Side-chain swaps in a minibinder against a DUF3291 protein

The target was a DUF3291 domain-containing protein from Nocardiopsis.

Target sequence: MESRTLTGDPRHLPVLVAALRALAEDHSGHLGEVHFSDEGTAVRVVNRWRSAADLRSFVERAHDDLLVHRAATGRFPEVERALWWSCSATVITPEQVGARTAHLRAHGPGPRAFTLGSPVPAPEPETPRV

Starting binder: SPRLERDRRVFRRLLAVIERARAEAERHGDPDPLEFARRAGEAFAAQYADDPDLSDLAQSIIRYLFFN

Backbone model:
Amino acid sequence: MESRTLTGDPRHLPVLVAALRALAEDHSGHLGEVHFSDEGTAVRVVNRWRSAADLRSFVERAHDDLLVHRAATGRFPEVERALWWSCSATVITPEQVGARTAHLRAHGPGPRAFTLGSPVPAPEPETPRV
Amino acid sequence: SPRLERDRRVFRRLLAVIERARAEAERHGDPDPLEFARRAGEAFAAQYADDPDLSDLAQSIIRYLFFN
């Protein structure tokens, strides 16, 4: 599972968010969008990915949309990303997403939530989603 | 825009440095190839220290690739 929270100007953020959602939907490693919330200055998208490598590929491809946003607003977008391994049977609530993101922020990378730069190994042979 | 094209070029160069460093660290059995790659990216970004705009861009790119 990947939680992605973008923070910024509500006049420009919807264009960036729409571009990133479309890019994710077209990515071969994208398994589905599980949650979406828009609070104006903050937008959260929760996705299932086939692997951490597929998510990294998406992150690298998305750079141009972020640079276009920076050119329009004068600032690189603020992005907060949290990753965790999940079984396919587990339903994720917004409260659980918030708790994992808060735990990553308070404690750093670990089994509850991690980053692309500090990955936690997948658990045993069930095929996890990032 | 010429500024956007400049920024695209910086991203491509920085990503190439990071990916090359990660691959090299993996080939040599480094216990933390991503940390080695992050440090290589920071070292490359130091060339922009005299330009606050490019320095901010380079640091933002590294943060995006590794932390978020």
């Amino acid at each position: 599972m990947e939680s992605r929270t973008l923070t910024g100007d509500p006049r420009h953020l919807p264009v960036l968010v729409a571009a990133l959602r479309a890019l994710a939907e077209d990515h071969s490693g994208h398994l589905g969008e599980v949650h979406f919330s828009d609070e104006g200055t903050a937008v959260r998208v929760v996705n299932r990915w086939r692997s951490a490598a597929d998510l990294r590929s998406f992150v690298e491809r998305a750079h141009d949309d972020l640079l276009v946003h920076r050119a329009a607003t004068g600032r690189f977008p603020e992005v907060e990303r949290a990753l965790w391994w999940s079984c396919s049977a587990t339903v994720i609530t917004p409260e659980q997403v918030g708790a994992r993101t808060a735990h990553l922020r308070a404690h750093g990378p670990g089994p509850r939530a991690f980053t692309l730069g500090s990955p936690v190994p997948a658990p045993e042979p069930e095929t996890p989603r990032v | 825009s010429p500024r956007l094209e400049r920024d695209r070029r910086v991203f491509r160069r920085l990503l190439a440095v990071i990916e090359r460093a990660r691959a090299e660290a993996e080939r040599h059995g480094d216990p933390d190839p991503l940390e080695f790659a992050r440090r290589a990216g920071e070292a490359f970004a130091a060339q922009y220290a005299d330009d606050p705009d490019l320095s901010d861009l380079a640091q933002s790119i590294i943060r995006y690739l590794f932390f978020n």

All structures and binding outcomes here were computed predictions, and none was checked by experiment.

1. L15->K + R22->E, both in binder helix 1, gave a better predicted binder than the starting design. K15 lay against target E60 as the leucine had, and added a salt bridge to it. E22 paired with target R56, where R22 had held no lasting contact, and binder Y64 picked up target H63. Matching the target's charges probably helped, though neither swap could be credited alone. This mutant became the parent.

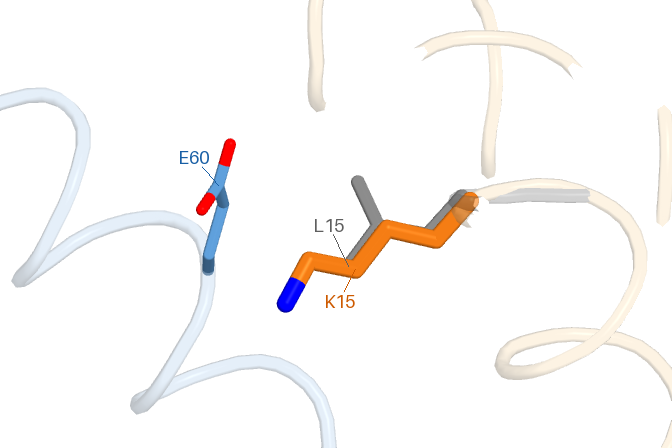
L15->K beside target E60, with the old side chain in gray, the new one in orange and the target in blue. Here and below, any dashes link polar atoms that lie close in one sampled model; the text counts only contacts that most of the models share.

2. E22->R + L34->D was predicted to be neutral. Restoring R22 put a like charge near target R56. In helix 2, L34 had rested on target G117 and P119; D34 kept G117 and formed its own salt bridge to R56, which may have offset the one lost. The parent was kept.

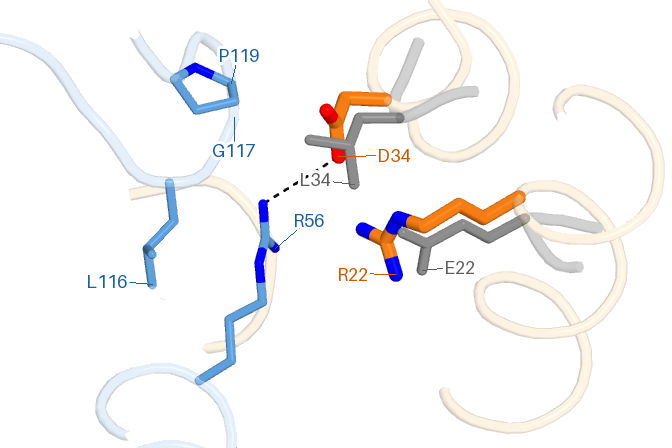
L34->D and E22->R with target R56, L116, G117 and P119.

3. F11->Y + Q47->R + I61->L came out ahead in the prediction. In helix 3, L61 packed against target F76, which I61 had only grazed. The ring at binder position 11 stayed on target H63, and position 47 in helix 2 had no steady partner before or after. A closer hydrophobic fit at F76 was a plausible cause, but the swaps were not separated. All three were carried into the new parent.

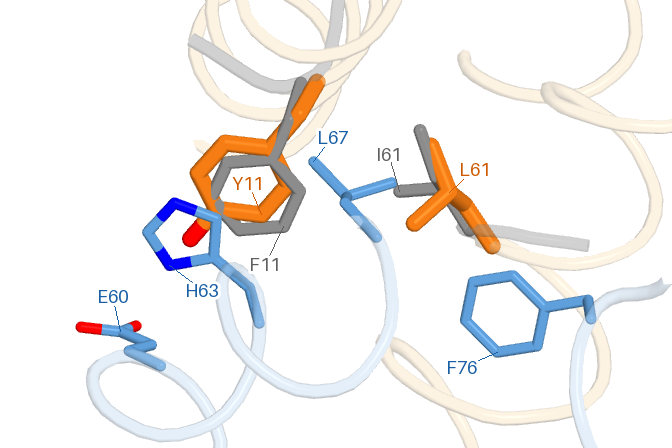
F11->Y and I61->L with target E60, H63, L67 and F76.

4. R8->H + K15->E + L34->A was predicted to bind worse than the parent. In helix 1, H8 replaced a salt bridge to target D64 with a hydrogen bond and packing on D64 and L67. E15 faced target E60 with a like charge, and the small A34 hardly reached target G117 and P119. Undoing the charge pairing along this acidic stretch likely contributed.

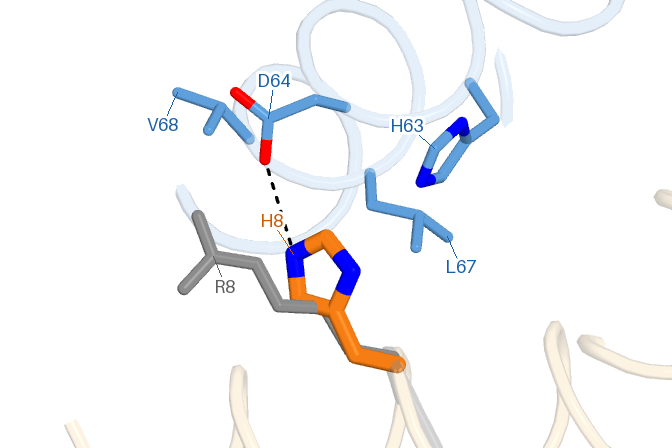
R8->H with target H63, D64, L67 and V68.

5. L34->V + D53->F + L65->Y was a far poorer predicted binder. In helix 3, L65 had only brushed target V59, whereas Y65 met H63, L66, F76 and V79 and hydrogen-bonded to the P77 backbone. However, F53 gave up the salt bridge to target R70, V34 lost target P119, and binder K15 lost its bridge to target E60. The added packing apparently could not cover these losses.

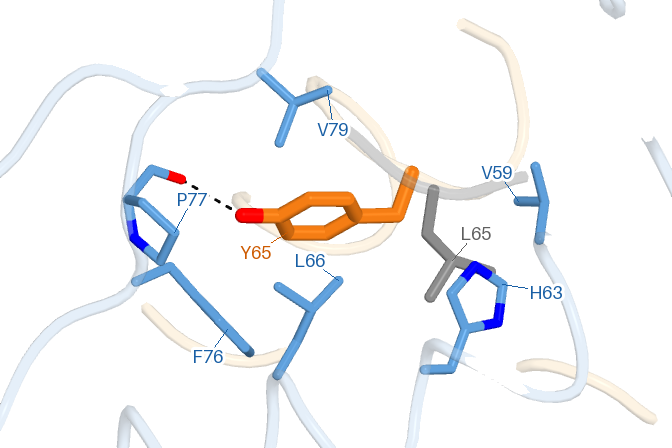
L65->Y among target V59, H63, L66, F76, P77 and V79.

6. Y11->Q + N68->Y was predicted to be deleterious. At the binder's C terminus, N68 had hydrogen-bonded to the target V79 backbone and, through its own backbone, to R81; Y68 merely leaned on target E80. Q11 stayed on target H63 and added a hydrogen bond, but binder K15 lost its salt bridge. Weaker anchoring of the tail may have been part of the cost.

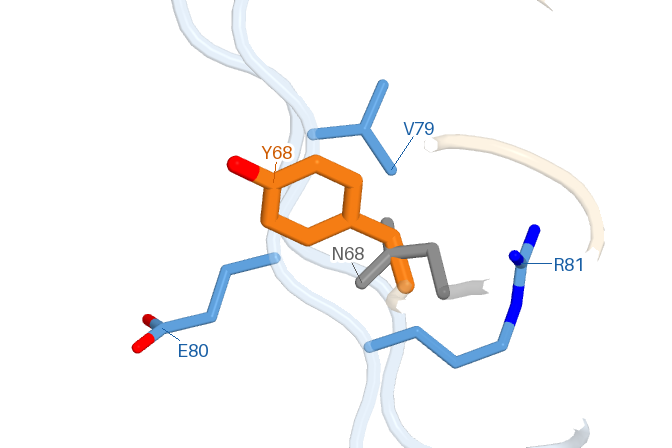
N68->Y next to target V79, E80 and R81.

7. R3->Q + D53->W + S60->I came out behind in the prediction. Q3 removed a like charge near target R70, and I60 sat on target F76 as the serine had. W53 lay against target R70 and G74 but could not form aspartate's salt bridge, and binder D7 and K15 lost their bridges too. As in mutant 5, an aromatic ring seemed a poor substitute for the acid.

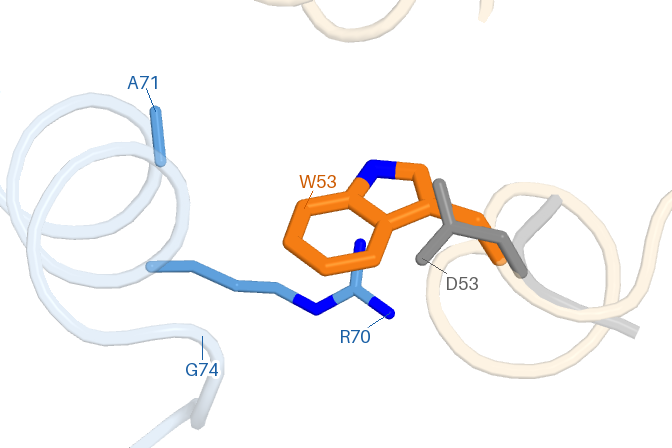
D53->W with target R70, A71 and G74.

8. K15->L + D56->A + L57->Q was predicted to bind much worse. L15 still touched target E60 but had no charge to pair with it. In helix 3, A56 lost the salt bridge to target R70, and Q57 lay on target L67 and F76 instead of R70. Loosening the hold on E60 and R70 together probably explained the drop.

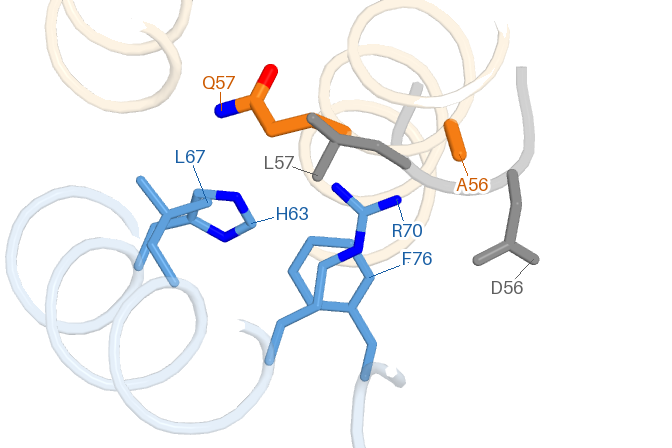
L57->Q and D56->A with target H63, L67, R70 and F76.

9. With L4->F + L34->T, the mutant fell far behind in the prediction. Near the start of helix 1, F4 covered target L67 and V68 as the leucine had, while T34 let go of target G117 and P119. Losing that loop or fitting a bulkier ring might have mattered, but the contacts did not explain so large a change.

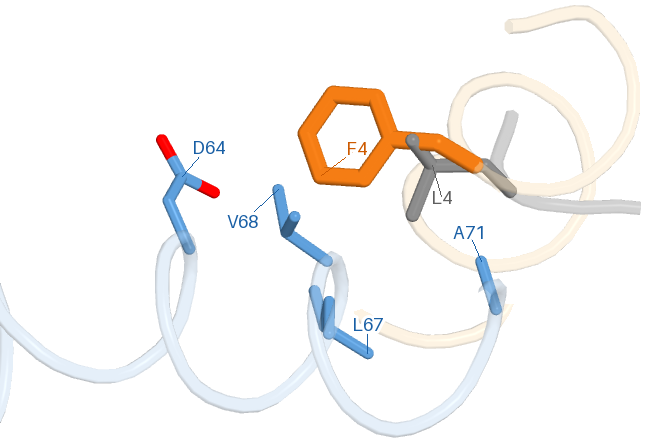
L4->F with target D64, L67, V68 and A71.

10. L65->T + F66->Y made a poorer predicted binder. Neither position had engaged the target much in the parent. Both new side chains settled against target H63, with T65 hydrogen-bonding to it, while binder K15 lost its bridge to target E60. Crowding around H63 may have disturbed that nearby pair.

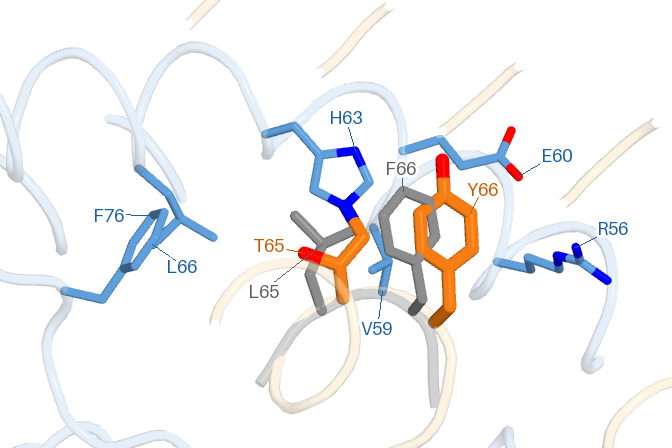
L65->T and F66->Y with target V59, E60, H63, L66 and F76.

11. L4->I + R8->W + L61->Y was predicted to be strongly deleterious. I4 came away from target L67 and V68, and W8 lay across target D64 and L67 without arginine's salt bridge. Y61 kept target F76 and added L67, but binder K15 lost its bridge. Helix 1 thus gave up both hydrophobic and charged anchors, a likely source of the decline.

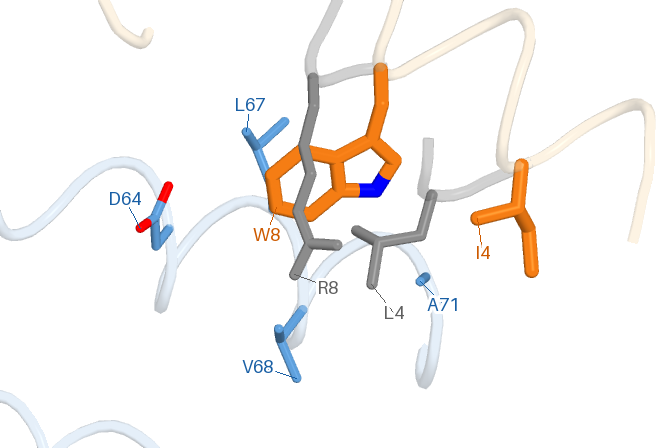
R8->W and L4->I with target D64, L67, V68 and A71.

12. The prediction put L4->D + D56->Y + L65->F far behind the parent. D4 lost leucine's packing on target L67 and V68, a nonpolar patch ill suited to a carboxylate. Y56 traded the salt bridge to target R70 for packing on R70, R75 and F76 and a hydrogen bond to the F76 backbone. F65 reached target H63, L66, L67 and F76, possibly displacing binder L61 and Y64, which both left F76.

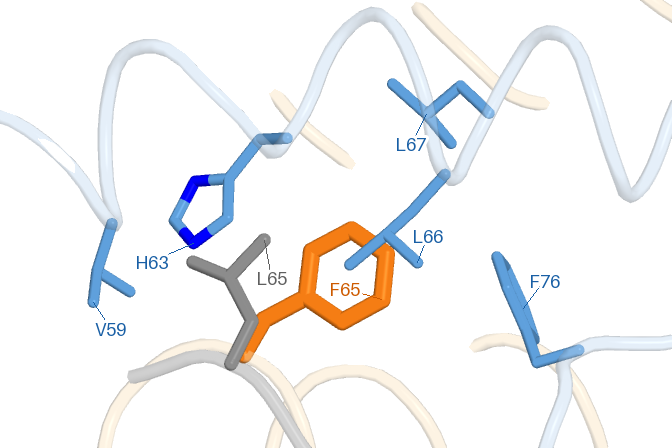
L65->F among target V59, H63, L66, L67 and F76.

13. L57->Y + F67->S was a much poorer predicted binder. Y57 kept leucine's contact with target R70 and spread onto H63, L67 and F76, hydrogen-bonding to H63. Binder L61 shifted from target F76 to H63, suggesting that the tyrosine was too large. Binder position 67 only skimmed target T115 either way, though an effect of S67 could not be excluded.

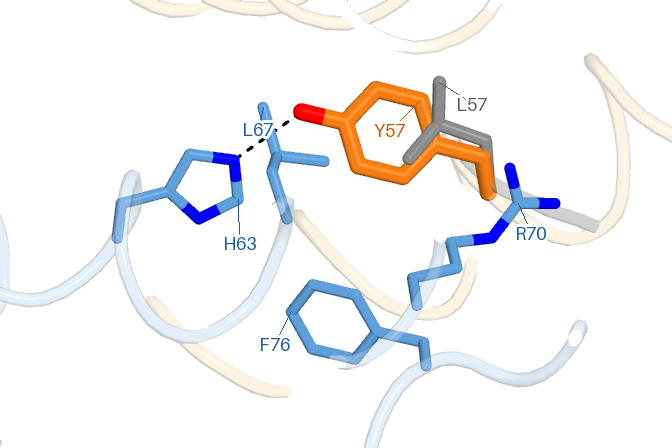
L57->Y with target H63, L67, R70 and F76.

14. Y11->E + K15->R + F67->W was predicted to bind worse. E11 kept target H63, adding a hydrogen bond there and contact with L67, and W67 remained peripheral near target T115. R15 touched target E60 without lysine's salt bridge, and binder L34 slipped off target G117. Positive charge at position 15 was apparently not enough to secure the pairing in this mutant.

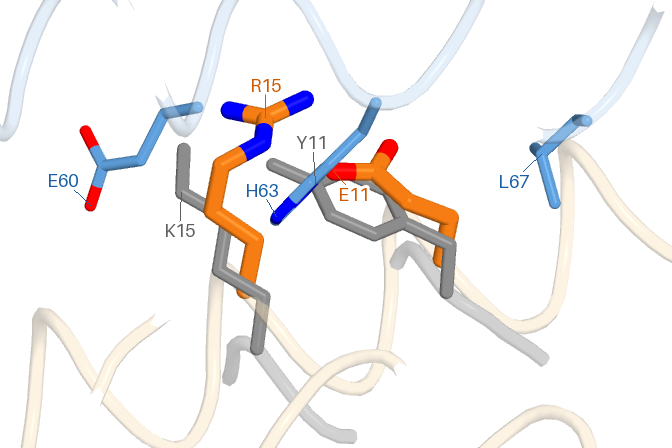
Y11->E and K15->R with target E60, H63 and L67.

15. R6->K + Y11->R came out behind in the prediction. Unlike R6, K6 stayed clear of target R70. R11 kept target H63, reached L67 and formed a salt bridge with E60. Elsewhere, binder D53 lost its bridge to target R70 and binder L34 left target G117, which may have outweighed the new pairing.

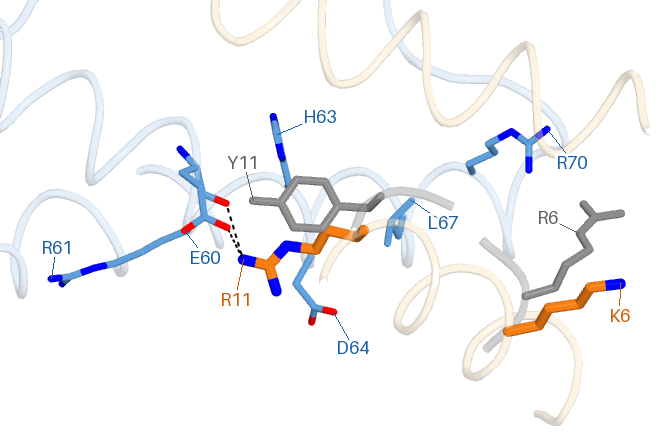
Y11->R and R6->K with target E60, H63, D64, L67 and R70.

16. R8->Y + Y64->H was predicted to be deleterious. In helix 3, H64 remained on target F76. Y8 hydrogen-bonded to target D64 and rested on D64 and L67, but the salt bridge was gone. Together with mutants 4 and 11, this suggested that D64 preferred a charged partner to a ring, although position 8 was never changed alone.

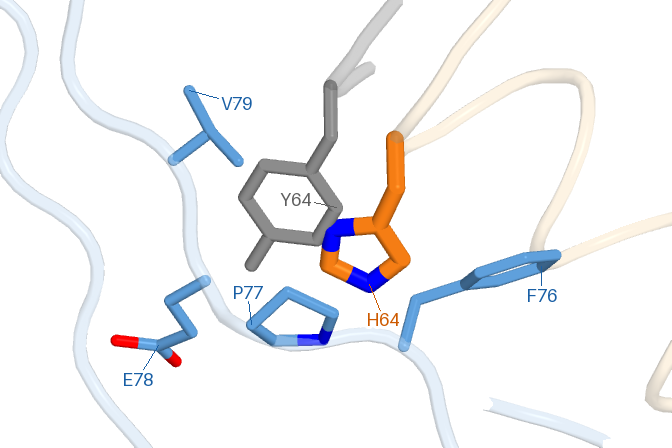
Y64->H with target F76, P77, E78 and V79.

17. Y11->T + L57->D was predicted to bind far worse. The short T11 scarcely reached target H63. D57 exchanged leucine's packing on target R70 for a salt bridge, while binder D53 and D56 lost theirs to the same arginine. The extra acid appeared to compete with its neighbours.

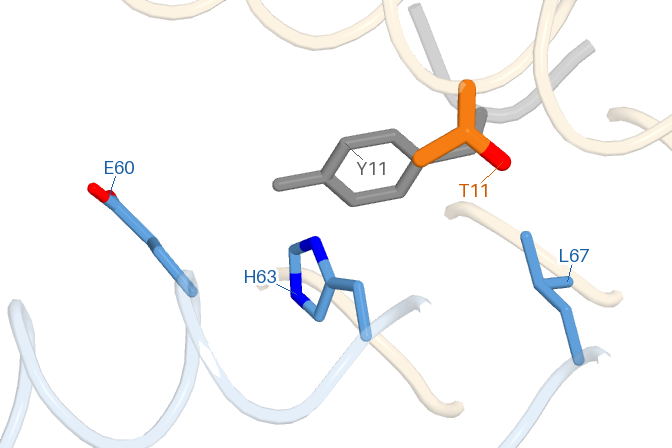
Y11->T with target E60, H63 and L67.

Mutant 3 was the best design overall, carrying L15->K + R22->E + F11->Y + Q47->R + I61->L. It was a better predicted binder than the starting design, and its interface was modelled with confidence.

Final binder: SPRLERDRRVYRRLKAVIERAEAEAERHGDPDPLEFARRAGEAFAARYADDPDLSDLAQSLIRYLFFN

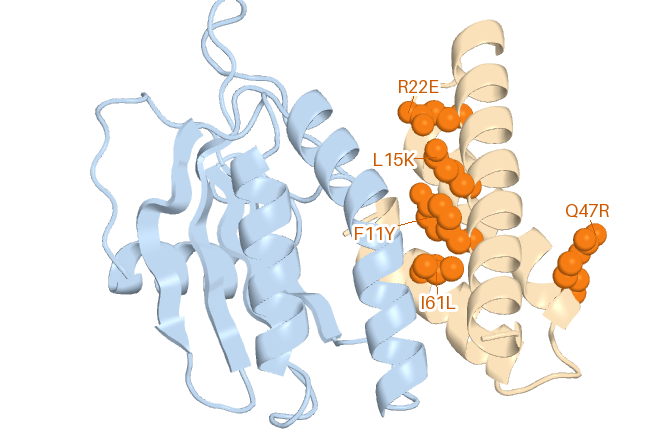
The final complex, with the target in pale blue, the binder in pale orange and side chains that differ from the start as orange spheres.

The predictions favored matched charges around a closely fitted hydrophobic patch, although every mutant combined swaps, so preferences at single positions remained inferences. Binder R8 and K15 supplied positive partners for target D64 and E60, while the acidic binder residues D7, D53 and D56 surrounded target R70. An acid facing target R56 was less clearly needed, since the bridge from binder E22 did not persist in the final model.

For packing, the predictions favored leucines at binder position 4 against target L67 and V68, at 34 against G117 and P119, at 57 against R70 and at 61 against F76. An aromatic ring at binder position 11 suited target H63, binder S60 and Y64 also lay on target F76, and binder N68 offered an amide to the backbone of target V79.

The predictions disfavored trading salt bridges for aromatic rings, placing an acid at position 15, removing the ring at 11, and replacing L4 or L57, which always accompanied a large decline. Aromatics at binder position 65 touched more of the target, yet appeared only in far poorer predicted binders.